The target was the Mce-associated membrane protein from Nocardioides.

Target sequence: MVVAAWSGLSLRSSTHDADDRDAALEAARRAAQTFTTYDYRELDGSFDALLALGTENFRSSFGEAVKQLRPIIRREKARSSGEVVATALGDSTGDDSVMVLVAMDVRVDNRSAQQGEERRFRLRLALQRIEGEWLLDEIATVT

Starting antibody Fv, numbered sequentially along each chain: VH: QITLKESGPTLVKPTQTLTLTCTFSGFILPHLIYADSWIRQPPGKALEWLALIDDDDNKRNNPSLKSRLTVTKDTSKNQVVLTMTNMDPVDTATYYCARTFLQSVFQYWGQGTLVTVSS VL: DIQMTQSPSSLSTSVGDRVTITCRASQGISKGLAWYQQKPGKAPKLLIYENPPFGSGVASRFSGSGSGTDFTFTISSLQPEDVATYFCQQFYSSPTTFGQGTKLEIK

Every structure and effect described here came from computational prediction, not from measurement.

In the mutant carrying VL Pro52 to Ala, in CDR-L2, the predicted interaction with the target was about the same as in the starting design. Alanine frees the backbone from proline's ring, but neither design could be placed reliably on the target, so there were no contacts to compare. The starting design remained the template, the best design so far and the basis for the next edit.

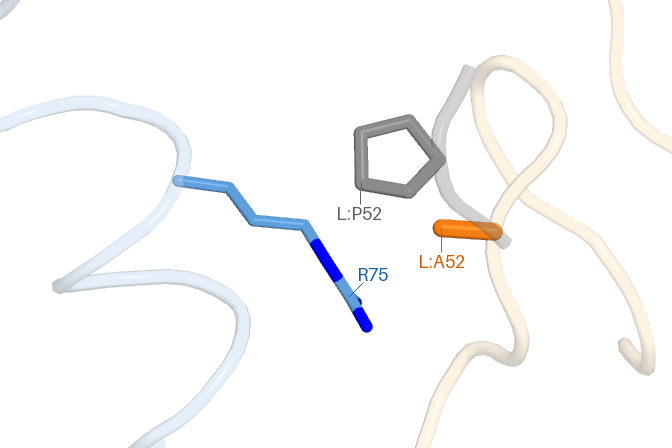
VL Pro52 to Ala is shown with target Arg75, with the old side chain in gray, the new one in orange and the target in blue. Dashes in these pictures mark polar contacts in a single prediction; the text counts only contacts that most of the models share.

When VL Pro52 to Gly was made instead, the antibody was predicted to bind about as well as the template. Glycine allows still more backbone freedom, yet the binding mode stayed uncertain. Loosening this part of the loop appeared to offer little, and the edit was dropped.

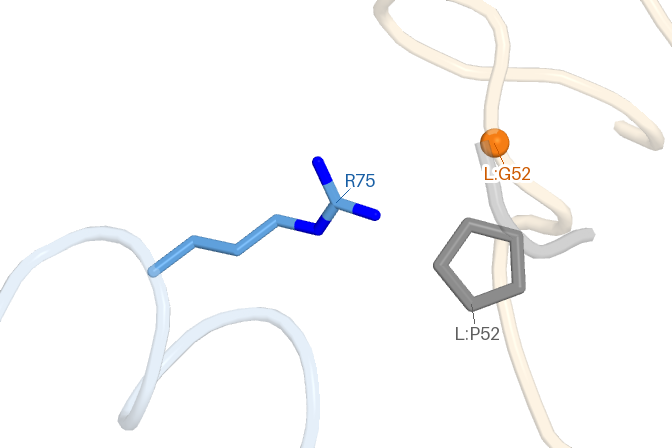
VL Pro52 to Gly is shown with target Arg75, with the old binder laid onto the new pose.

Next to the template, the mutant with VL Gly55 to Ile, also in CDR-L2, was expected to bind about equally well. A branched hydrophobic side chain can help if it finds a surface to cover, but no dependable arrangement of the complex emerged with or without it. Glycine stayed.

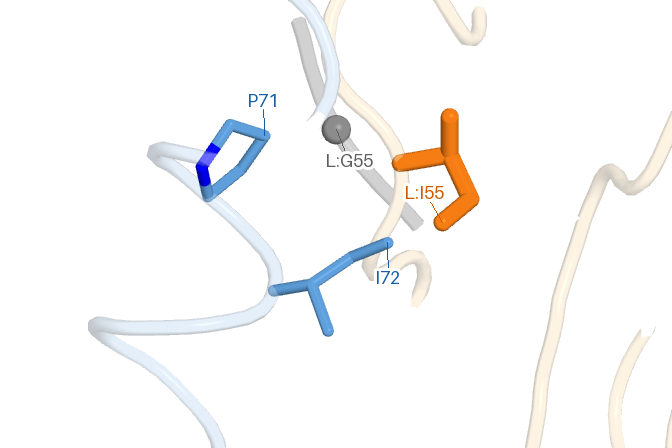
VL Gly55 to Ile is shown with target Pro71 and Ile72.

Edited by VH Ile33 to Gln, in CDR-H1, the antibody was predicted to bind more strongly. The complex now had a credible arrangement, in which the glutamine only grazed target Glu117 and Arg119. A polar amide plausibly suited these charged neighbors better than a hydrocarbon did, although such light contact did not fully explain the gain. This mutant became the template.

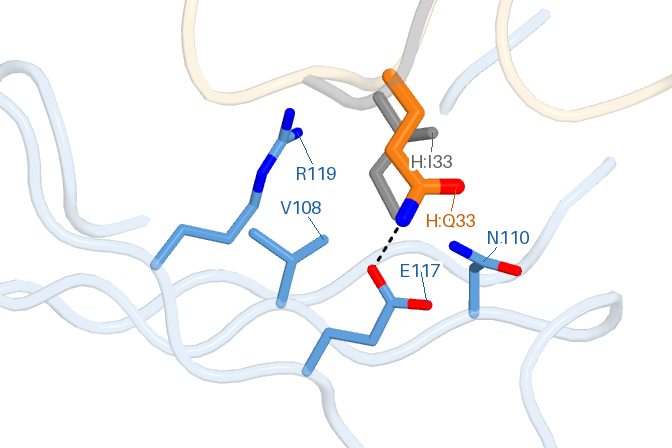
VH Ile33 to Gln is shown with target Val108, Asn110, Glu117 and Arg119.

With VH Phe101 to Val, in CDR-H3, the modelled association with the target improved. Phenylalanine had rested against Leu69 and Ile72 on a target helix, whereas valine reached only Ile72. Elsewhere, VH His31 gained a hydrogen bond to target Tyr38, and VH Gln103 lost one to target Glu76. The smaller hydrophobic side chain may have let the loops settle more favorably, even while it covered less of the helix itself. The edit was carried forward.

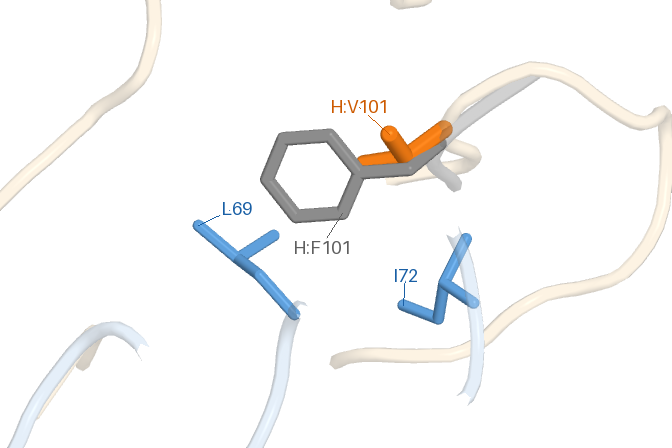
VH Phe101 to Val is shown with target Leu69 and Ile72.

In the VL Gly55 to Ala mutant, computed recognition of the target was roughly equal to that of the template. Glycine had made no consistent contact, and the added methyl group merely brushed target Pro71. VH Thr75 also came against target Thr143, with no evident net benefit. This CDR-L2 position seemed to lie at the margin of the interface, and the template was unchanged.

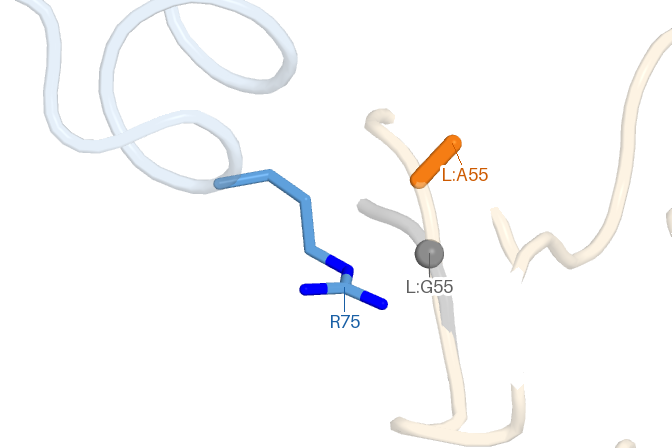
VL Gly55 to Ala is shown with target Arg75.

In the mutant with VH Ile28 to Phe, in CDR-H1, the predicted interaction was strengthened. Isoleucine had scarcely reached target Phe35, while phenylalanine lay against target Leu69. The larger ring probably gave better cover to this hydrophobic helix residue, which VH position 101 had stopped touching when it became valine. VH Phe28 joined the template.

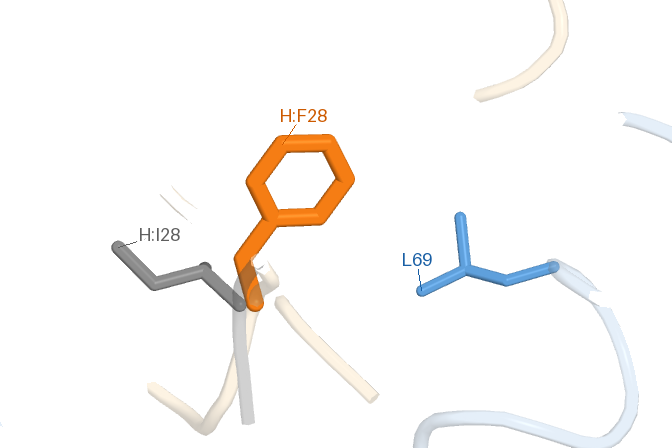
VH Ile28 to Phe is shown with target Leu69.

When VL Tyr49 to Gly was made, in the framework just before CDR-L2, the antibody was predicted to bind far worse. Tyrosine had pressed against target Arg75 and Glu76, with a hydrogen bond to Glu76 and a backbone hydrogen bond with Arg75. Glycine held none of these. The loss also spread to the other chain: VH Val101 left target Ile72, and the hydrogen bonds from VH His31 to target Tyr38 and from VH Gln103 to target Ser112 disappeared. The tyrosine thus appeared to brace the wider interface, and it was retained.

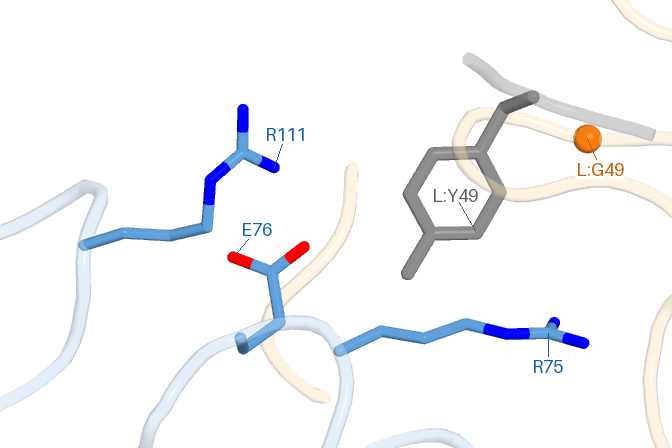
VL Tyr49 to Gly is shown with target Arg75, Glu76 and Arg111.

Compared with the template, the mutant with VH Tyr108 to Asn, in CDR-H3, was expected to bind worse. The aromatic side chain had leaned on target Gln68, which the shorter asparagine hardly reached. A new contact between VH Val101 and target Leu69 did not make up the difference. Although glutamine is polar, it seemed to need a partner with reach and surface area more than another amide. The edit was set aside.

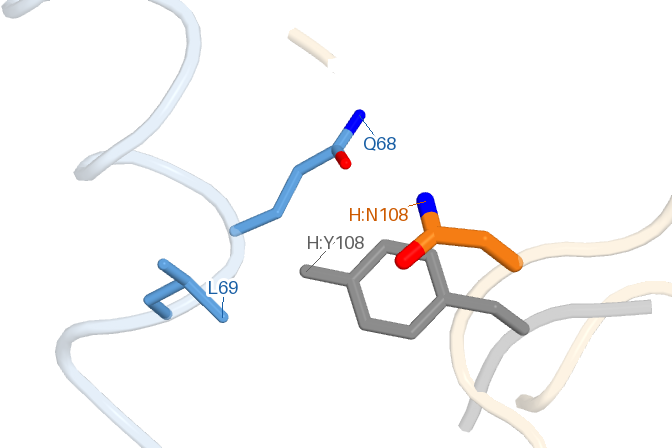
VH Tyr108 to Asn is shown with target Gln68 and Leu69.

Edited by VL Glu50 to Gln, in CDR-L2, the antibody was predicted to bind less strongly. The backbone hydrogen bond with target Arg75 survived, but the salt bridge to target Arg111 was lost. Because glutamine has nearly the shape of glutamate without its charge, the comparison pointed to the negative charge as the useful feature. The template kept its glutamate.

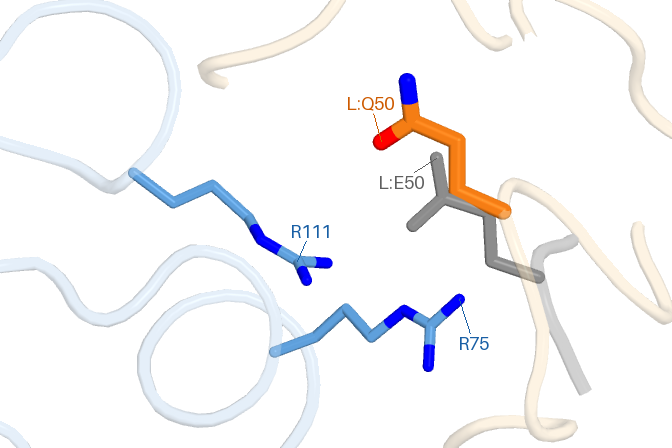
VL Glu50 to Gln is shown with target Arg75 and Arg111.

With VH Asp55 to Asn, in CDR-H2, the modelled association seemed to hold. Aspartate had formed a salt bridge and a backbone hydrogen bond with target Arg119, whereas asparagine made only glancing contact with it. The contacts did not explain why this cost so little. In general, a salt bridge can gain barely more than it costs to strip water from its charges, so not every one matters equally. The template stayed as it was.

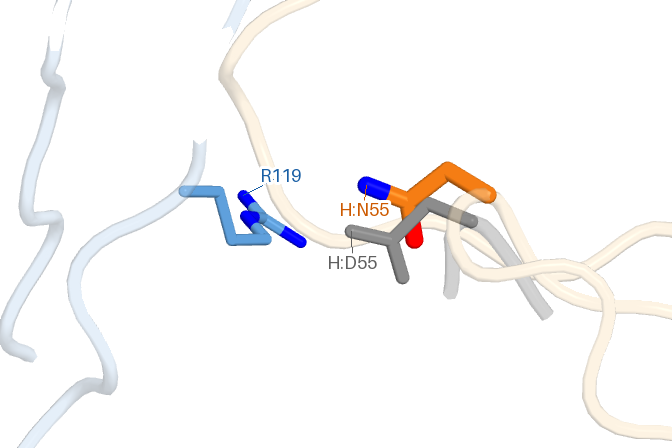
VH Asp55 to Asn is shown with target Arg119.

In the mutant combining VL Tyr49 to Pro with VL Pro52 to Ser, predicted recognition of the target was poorer than in the template. VL Pro49 still touched target Arg75 but lacked the tyrosine's hydrogen bonds and its packing against target Glu76. VL Ser52 made no lasting contact, where proline had shared a backbone hydrogen bond with target Arg75. VH Gln103 switched its hydrogen bond from target Ser112 to Glu76, and VH Val101 came away from target Ile72. This mutant alone could not apportion the loss between the edits, and neither was kept.

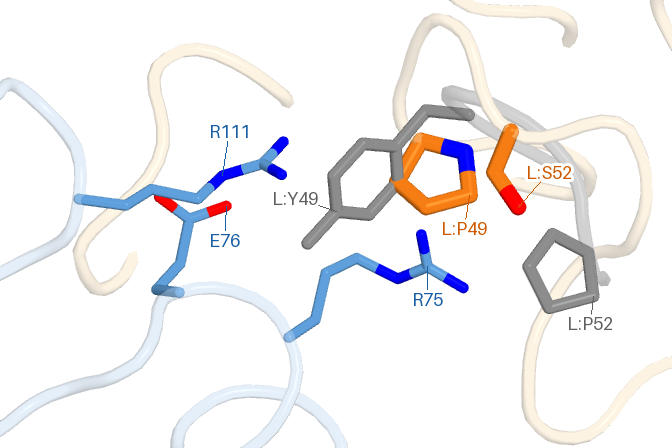
VL Tyr49 to Pro and VL Pro52 to Ser are shown with target Arg75, Glu76 and Arg111.

In the mutant with VL Tyr49 to Pro alone, the computed interaction was greatly weakened relative to the template. Proline again kept only the packing against target Arg75. VH Gln103 lost its hydrogen bond to target Ser112, and VL Pro52, though unedited, lost its backbone bond with target Arg75. Like glycine, proline lacks the aromatic ring and hydroxyl that probably made tyrosine fit here. The milder loss in the double mutant suggested that VL Ser52 had partly cushioned this edit, perhaps by relaxing the loop. Tyrosine again stayed.

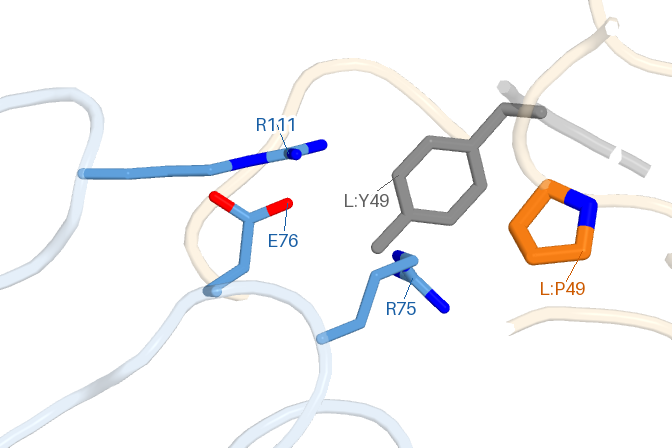
VL Tyr49 to Pro is shown with target Arg75, Glu76 and Arg111.

When VH Leu29 to Met in CDR-H1 and VH Tyr108 to Met in CDR-H3 were made together, the antibody was predicted to bind better. VH Leu29 had contacted target Phe35 and Leu69, and methionine kept both while extending to target Tyr38, Phe47 and Phe62. Its flexible, sulfur-containing chain is well suited to fitting among aromatic rings. VH Met108 maintained the packing against target Gln68 that asparagine had largely lost, and VH Ile2 gained a backbone hydrogen bond with the same residue. Neither edit was tested alone, so the gain belonged to the pair, and both were kept.

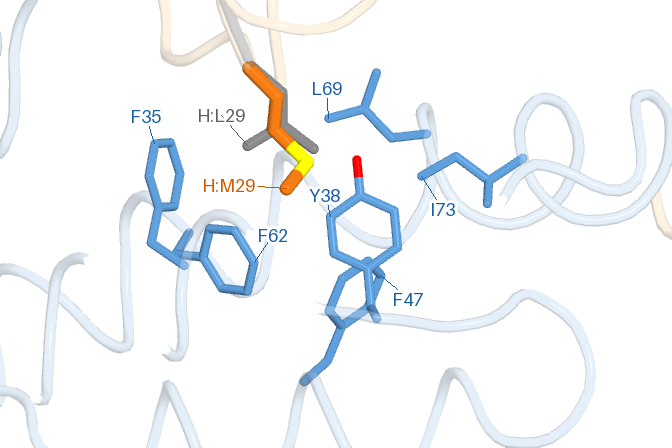
VH Leu29 to Met is shown with target Phe35, Tyr38, Phe47, Phe62, Leu69 and Ile73.

That mutant was the best design overall, with a confidently modelled interface and far better predicted binding than the start. It carried VH Ile28 to Phe, Leu29 to Met, Ile33 to Gln, Phe101 to Val and Tyr108 to Met, with VL unchanged.

Final sequence: VH: QITLKESGPTLVKPTQTLTLTCTFSGFFMPHLQYADSWIRQPPGKALEWLALIDDDDNKRNNPSLKSRLTVTKDTSKNQVVLTMTNMDPVDTATYYCARTVLQSVFQMWGQGTLVTVSS VL: DIQMTQSPSSLSTSVGDRVTITCRASQGISKGLAWYQQKPGKAPKLLIYENPPFGSGVASRFSGSGSGTDFTFTISSLQPEDVATYFCQQFYSSPTTFGQGTKLEIK

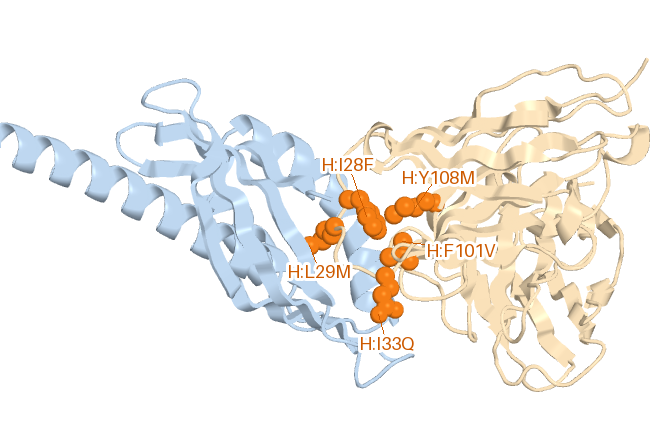
The whole final complex is shown with the target in pale blue, the binder in pale orange and the side chains that differ from the start as orange spheres.

The predictions favored a binder that set CDR-H1 against the target's hydrophobic patch around Phe35, Tyr38, Phe62 and Leu69. This meant aromatic rings at VH 27 and 28, a flexible hydrophobic chain at VH 29, VH Pro30 against target Phe35, and VH His31 hydrogen bonded to target Tyr38. Near the charged edge, polar glutamine was preferred to isoleucine at VH 33. Along the target's helical surface, the predictions favored a compact hydrophobic residue at VH 101 against Ile72, a side chain at VH 108 long enough to lie on Gln68, and tyrosine at VL 49 against Arg75 and Glu76. A negative charge was useful at VL 50, facing target Arg111, but dispensable at VH 55. The changes to avoid, on these predictions, were restoring a bulky ring at VH 101, putting a short polar residue at VH 108, neutralizing VL 50 and, above all, giving up the tyrosine at VL 49.